# Substitutions in a minibinder against a DUF4214 domain-containing protein

The target is a DUF4214 domain-containing protein from Cyanobacteriota.

Target sequence: MRLTLVTRVALAIMISLTYFSLAESVNAQDILKKEKNYVSLHDQKSNNSELRNKQRYDYDRYDRDRYNRDRYDRDWDDRGRRSQYYDEINRLYRQVLGRNADNEGLRTWSRELQRGRSLSYVRRELAYSREAADEINNIYRRVLGRNVDRNGLRTWQSELARGRSLRDVQRSIERSPEARGRRY

Starting binder sequence: EDLYEFENEEEYQEYLKEFREDQAEDAEELIKLLEEGNDDKAEELLGWYEDDQEEAMKKKKAFEKKMAKLQ

This is the structural model for those sequences.
Amino acid sequence: MRLTLVTRVALAIMISLTYFSLAESVNAQDILKKEKNYVSLHDQKSNNSELRNKQRYDYDRYDRDRYNRDRYDRDWDDRGRRSQYYDEINRLYRQVLGRNADNEGLRTWSRELQRGRSLSYVRRELAYSREAADEINNIYRRVLGRNVDRNGLRTWQSELARGRSLRDVQRSIERSPEARGRRY
Amino acid sequence: EDLYEFENEEEYQEYLKEFREDQAEDAEELIKLLEEGNDDKAEELLGWYEDDQEEAMKKKKAFEKKMAKLQ
Repeated sequence: MRLTLVTRVALAIMISLTYFSLAESVNAQDILKKEKNYVSLHDQKSNNSELRNKQRYDYDRYDRDRYNRDRYDRDWDDRGRRSQYYDEINRLYRQVLGRNADNEGLRTWSRELQRGRSLSYVRRELAYSREAADEINNIYRRVLGRNVDRNGLRTWQSELARGRSLRDVQRSIERSPEARGRRY
Repeated sequence: EDLYEFENEEEYQEYLKEFREDQAEDAEELIKLLEEGNDDKAEELLGWYEDDQEEAMKKKKAFEKKMAKLQ
């Protein structure tokens, strides 16, 4: 896991450097040097090359799913279909709510996506949820020392639904004239 | 509907500038979290980092398609 994480970070930063011309303030040599240190330091992370053979389980799906495995999979479904939708749903949860989905969220939204709902539909539902409103209010209290007002809430929930992340919302509030005008 | 549309080049370039600045900040924080061994927070931030990249790629592709159509 740790080795995979460091590799993923390095690859993601390389994409920013090459495809998006990331600002020269990011030193690619420093990043690569620190990656080597991290790999050396955390080399012992145990390999979980799971011999359960999830792919083999999916490989048998065609013959057995029609017979009895569909009902059996109903209780097991989230684990057996985890990778098909879970990364996308978790990304939306992180973007909008700042956390991964819980099991209920993964199940609920996996079903909506299987029914043909779009990721934009799911994002909009999350953006206008009570939890998203609470997260925006937490940012207001932390950054501005006050609760969010009706106009502010509408603005930021619309931005979340449009594809801005909760982190982007926080940055925008921190950079606002009101935030800059606060003393301490 | 239109997660990925911009009205004009100026709006797109403003988005791109902000995106680059945010990615630079997040890259530095990712390295710091890895140095500290804070894998949970590093993985969380990496998710935002990668999600933002995917959105930026979609926005770039949609904008280029729009501009080619207008010309």

All structures and effects of substitutions are inferred from computational predictions, not measured.

## The hydrophobic face and its edges

The first variant changes the binder by p.Ile31Leu + p.Asp40Glu + p.Lys59Arg. Binder Ile31 rests against target Ile31 and Lys34, while the other two positions make no lasting contact. Predicted affinity rises, and this variant becomes the current lead. Leu31 now meets target Ile13 and Lys34, and Arg59 grazes target Gly163. Improved hydrophobic fit is plausible, but no single substitution can be credited.

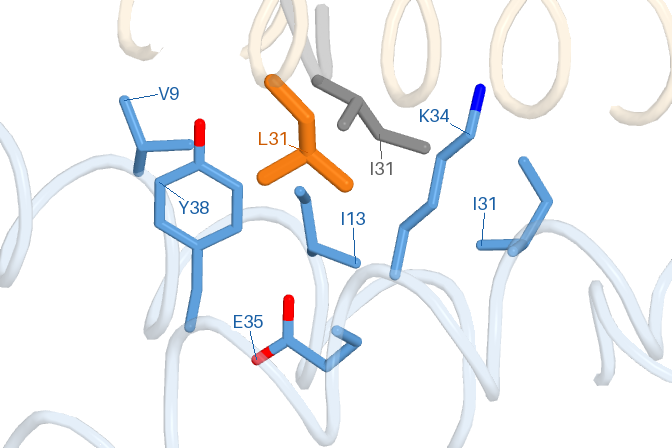
The p.Ile31Leu site, with the old side chain gray, the new one orange, and target residues including Ile13, Ile31 and Lys34 blue. Dashes in these pictures mark polar contacts in a single prediction; the text follows the consensus of the predictions, so the two can differ.

In p.Ala42Phe, an aromatic ring replaces a methyl group that lightly touches target Leu5. Computed binding drops sharply. No reliable pose emerges, possibly because the site has no room for the ring.

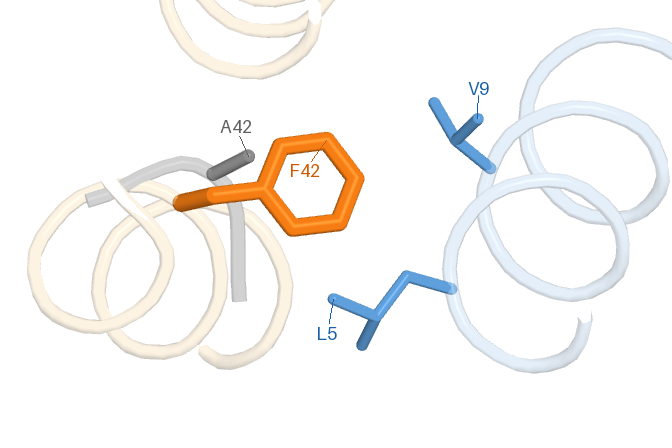
The p.Ala42Phe site with target Leu5 and Val9.

Binder Tyr49, changed in p.Tyr49Arg, lies against target Ala12 and Ile13 and hydrogen-bonds to target Ser16. The substitution is predicted to be neutral and is not retained. Arginine makes the same contacts, suggesting that a long side chain with a polar tip can stand in for tyrosine.

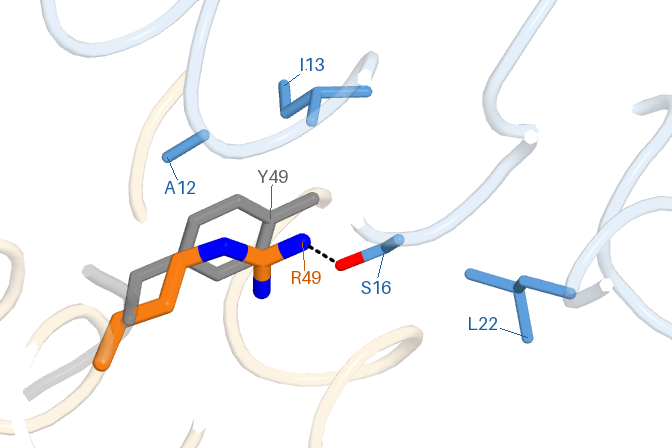
The p.Tyr49Arg site with target Ala12, Ile13 and Ser16.

The substitution p.Leu30Arg puts a charge where leucine contacts target Val9. It is predicted to destabilize the complex severely. Arg30 pairs with target Glu35, the binder shifts, and its Ala24 and Ala27 lose their hydrophobic contacts. The salt bridge apparently cannot compensate for the lost packing.

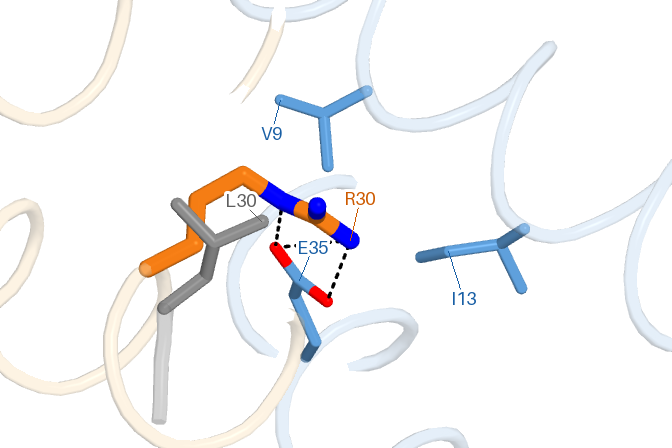
The p.Leu30Arg site with target Val9, Ile13 and Glu35.

The variant p.Tyr4Gln + p.Tyr49Ile + p.Glu50Gln replaces the tyrosine bonded to target Ser16, along with Tyr4, which grazes target Arg91, and Glu50, which grazes target Arg8 and Ala12. Predicted affinity falls. Gln4 reaches target Arg124 and Ala161, but Ile49 loses the hydrogen bond and most of the packing. A short, nonpolar residue at position 49 may be responsible, although it is not tested alone.

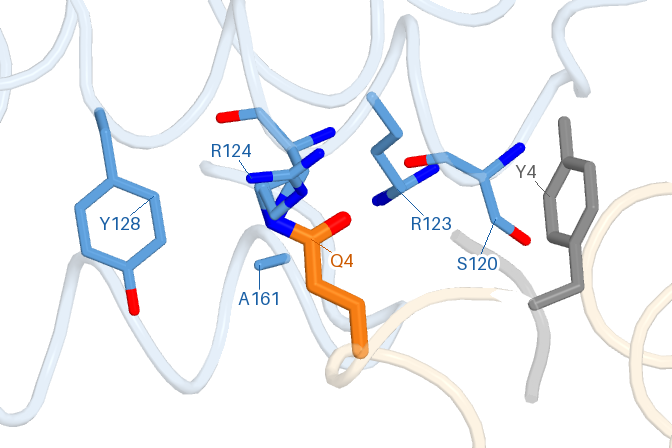
The p.Tyr4Gln site with target Arg124 and Ala161, the old binder superposed on the new pose.

With p.Ala56Tyr, a ring replaces the small side chain lying against target Phe20. This is expected to hurt binding. Tyr56 keeps that contact, but binder Gln53 loses its hydrogen bond to target Ser16, perhaps displaced by the added bulk.

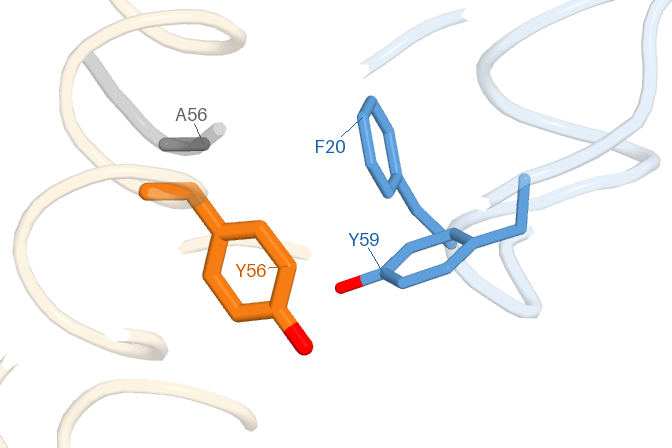
The p.Ala56Tyr site with target Phe20 and Tyr59.

The substitution p.Ala24Pro alters a residue of the binder's first helix that nestles against target Leu22 and Val26. It is predicted to be strongly deleterious, and the binder cannot be placed with confidence. Proline lacks a backbone amide hydrogen and probably disrupts the helix.

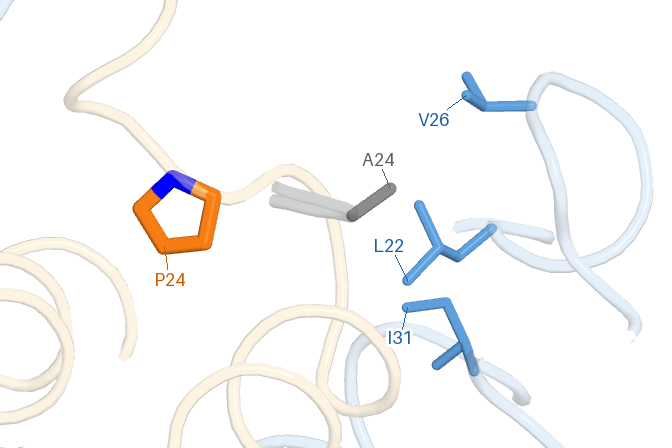
The p.Ala24Pro variant superposed on the earlier pose, with target Leu22, Val26 and Ile31.

In p.Phe19Lys + p.Glu43Asp + p.Leu46Val, the original residues contact target Phe20, target Leu5, and target Arg8 and Val9, respectively. Computed binding goes down steeply. The binder moves, Lys19 pairs with target Asp168 near the like charge of target Arg171, and positions 43 and 46 disengage. Lost nonpolar packing is a likely cause.

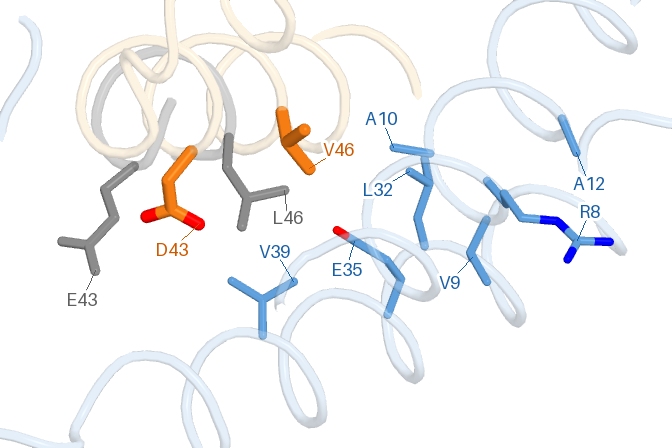
The p.Glu43Asp + p.Leu46Val sites with target residues including Arg8, Val9 and Ala12.

The substitution p.Lys60Ala shortens a side chain that leans on target Tyr19. Predicted affinity falls. Ala60 has no stable contact, so the lysine's long hydrocarbon stem probably supplies useful packing.

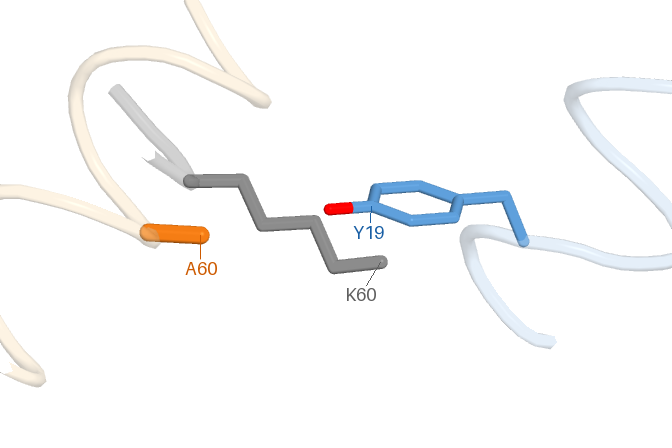
The p.Lys60Ala site with target Tyr19.

## The arginine-rich surface

The variant p.Asp22Glu + p.Tyr49Ile + p.Arg59Thr changes an aspartate salt-bridged to target Arg171 and Arg175, the tyrosine bonded to target Ser16, and an arginine brushing target Gly163. The combination is expected to hurt binding greatly. Without a dependable pose, contacts cannot show which substitution is responsible.

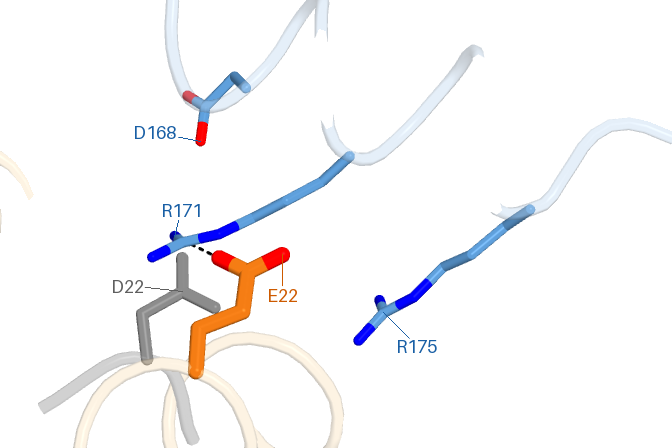
The p.Asp22Glu site with target Asp168, Arg171 and Arg175.

Next comes p.Glu1Met + p.Glu55Gln + p.Lys58Arg. In the current lead, Glu1 has no regular partner, Glu55 skims target Arg91 and Gln95, and Lys58 pairs with target Glu88. Computed binding goes down. Yet Met1 meets target Leu119, Gln55 hydrogen-bonds to target Gln95 and Gly163, and Arg58 keeps the salt bridge. Binder Ala24 leaves target Val26, but the contacts offer no clear explanation.

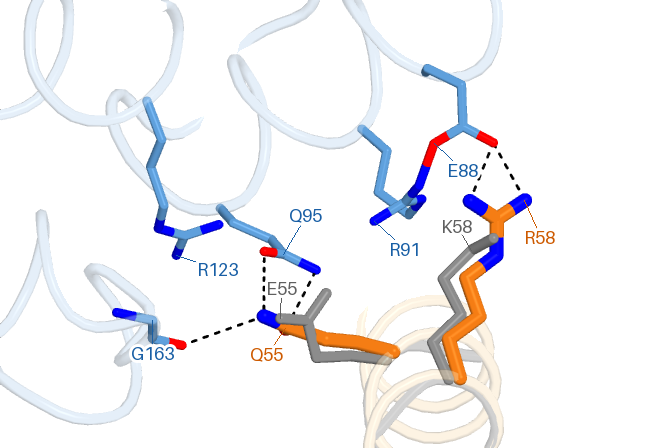
The p.Glu55Gln + p.Lys58Arg sites with target Glu88, Arg91 and Gln95, the old binder superposed on the new pose.

The substitution p.Asp51Glu lengthens an acid paired with target Arg94. It is predicted to be deleterious. The salt bridge survives, but binder Glu54 no longer rests on target Arg91, hinting that the extra methylene disturbs the local fit.

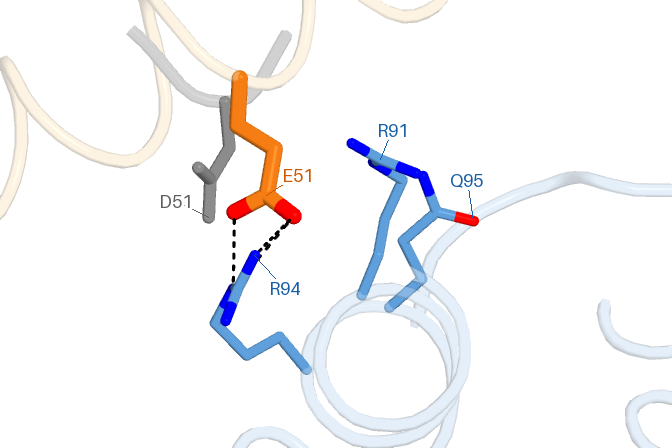
The p.Asp51Glu site with target Arg91, Arg94 and Gln95.

Binder Leu45 only just reaches target Arg167, and p.Leu45Trp enlarges it. The change is predicted to destabilize the complex. Trp45 lies against that arginine, while binder Ala24 and Leu34 lose target Val26 and Tyr38, respectively. The local gain may come at the expense of packing elsewhere.

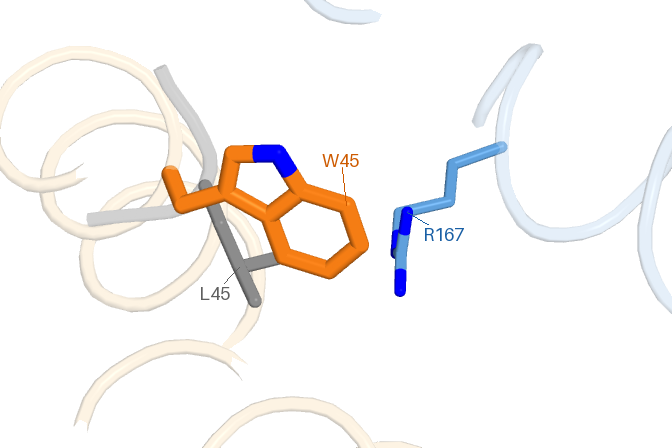
The p.Leu45Trp site with target Arg167.

In p.Glu18Asn, a shorter, neutral amide replaces a glutamate salt-bridged to target Arg164. Predicted affinity rises markedly, and the variant becomes the current lead. Asn18 makes no lasting contact, but binder Tyr15 now packs against target Gly163 and binder Lys58 against target Glu88, while binder Asp26 nears the like-charged target Asp168. Removing one acid from a very acidic helix may let it settle better, though the contacts do not explain so large a gain.

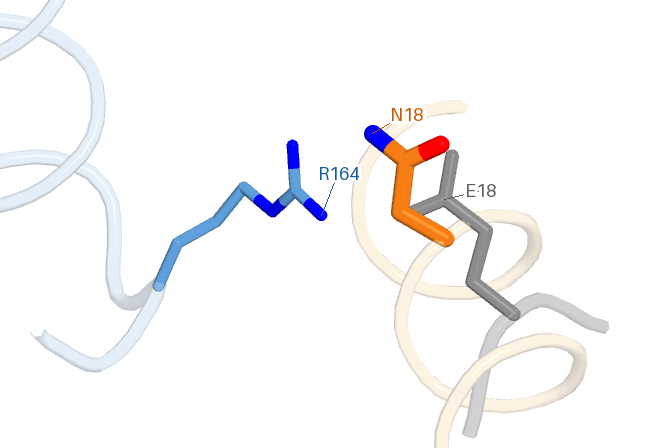
The p.Glu18Asn site with target Arg164.

## Around target Phe20 and Leu5

The variant p.Phe19Gln + p.Glu43Met + p.Lys60Trp replaces two residues that now both touch target Phe20, together with Glu43, which touches target Leu5. Computed binding falls steeply, and no trustworthy pose results. Loss of the Phe19 ring may contribute, but the effects cannot be separated.

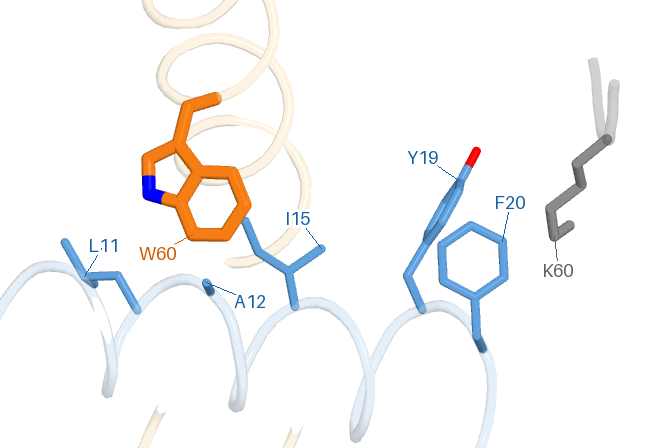
The p.Lys60Trp site with target Tyr19 and Phe20, the variant superposed on the earlier pose.

In p.Tyr15Val + p.Gln53Asn + p.Met57Arg, the tyrosine originally contacts target Gly163 and the methionine covers target Tyr19 and Phe20. The glutamine touches target Ile15 and hydrogen-bonds to target Ser16 and the backbone of target Ala12. The variant is expected to hurt binding. Asn53 keeps only the backbone bond, while Val15 and Arg57 make glancing contacts. Shorter reach and poorer packing probably outweigh new backbone bonds from binder Leu3 to target Leu119 and Ser120.

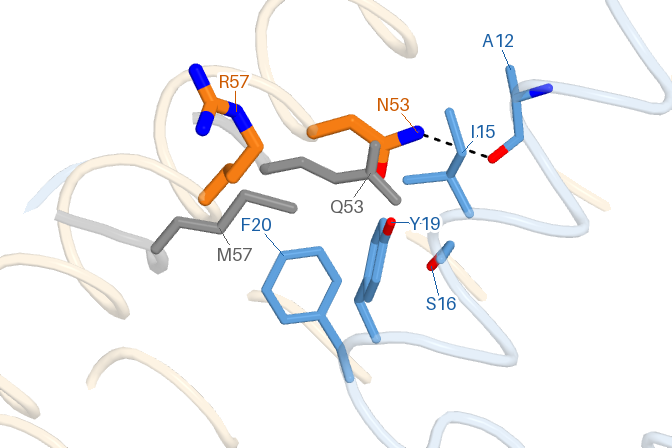
The p.Gln53Asn + p.Met57Arg sites with target Ala12, Ile15, Ser16, Tyr19 and Phe20.

The residues replaced in p.Phe19Arg + p.Ala27Lys + p.Asp39Glu sit against target Phe20, Ile13 and Leu5, respectively. Predicted affinity drops sharply. Each new side chain keeps its partner, but the binder shifts, and its Asp22 and Glu25 lose salt bridges to target Arg171. Long, positive side chains on the hydrophobic face may push the first helix out of place.

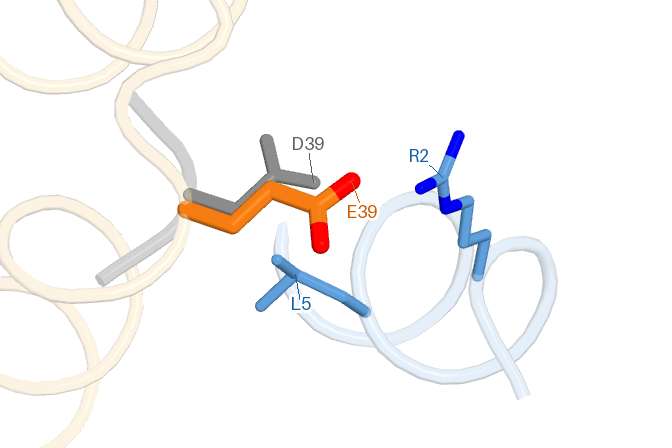
The p.Asp39Glu site with target Arg2 and Leu5, the old binder superposed on the new pose.

On its own, p.Glu43Asp shortens the acid touching target Leu5. Computed binding is essentially unchanged, and the current lead stands. Asp43 trades that contact for a salt bridge to target Arg8. This tolerance suggests that p.Phe19Lys, p.Leu46Val or both drive the loss in the earlier combination, although that variant derives from a different lead.

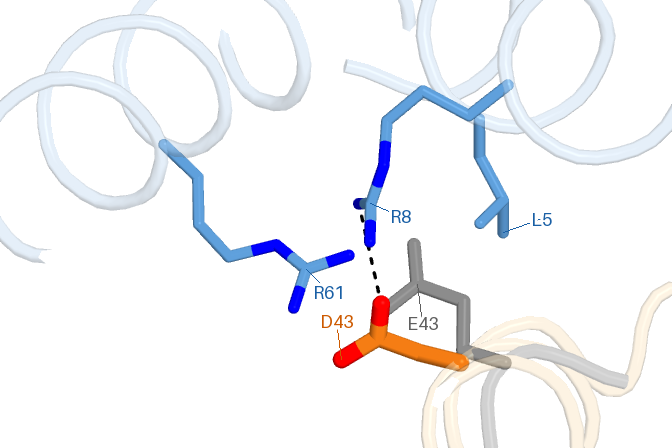
The p.Glu43Asp site with target Leu5, Arg8 and Arg61.

## The interface as a whole

The best design carries p.Glu18Asn + p.Ile31Leu + p.Asp40Glu + p.Lys59Arg. Its interface is confidently modelled, and its predicted binding is far stronger than that of the starting design.

Final binder sequence: EDLYEFENEEEYQEYLKNFREDQAEDAEELLKLLEEGNDEKAEELLGWYEDDQEEAMKRKKAFEKKMAKLQ

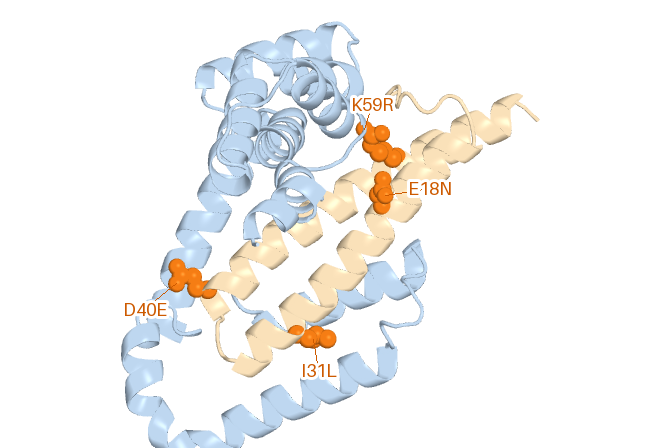
The final complex, with the target pale blue, the binder pale orange, and side chains differing from the start as orange spheres.

The predictions favor nonpolar side chains along the target's hydrophobic helix: binder Leu30, Leu34 and Leu46 around target Val9, binder Ala27 and Leu31 at target Ile13, and binder Phe19, Ala56, Met57 and the stem of Lys60 around target Phe20. Binder positions 49 and 53 appear to need enough length and polarity to hydrogen-bond to target Ser16, with tyrosine or arginine at 49 and glutamine at 53.

Opposite the target's arginines, the favored design keeps acids at binder positions 22, 25, 26 and 51, with aspartate preferred at 51, but has neutral asparagine at 18. Position 43 accepts either acid. The predictions disfavor large aromatic residues at binder positions 42, 45 and 56, proline at 24, arginine at 30 and truncation at 60. An added contact or salt bridge does not by itself raise predicted affinity.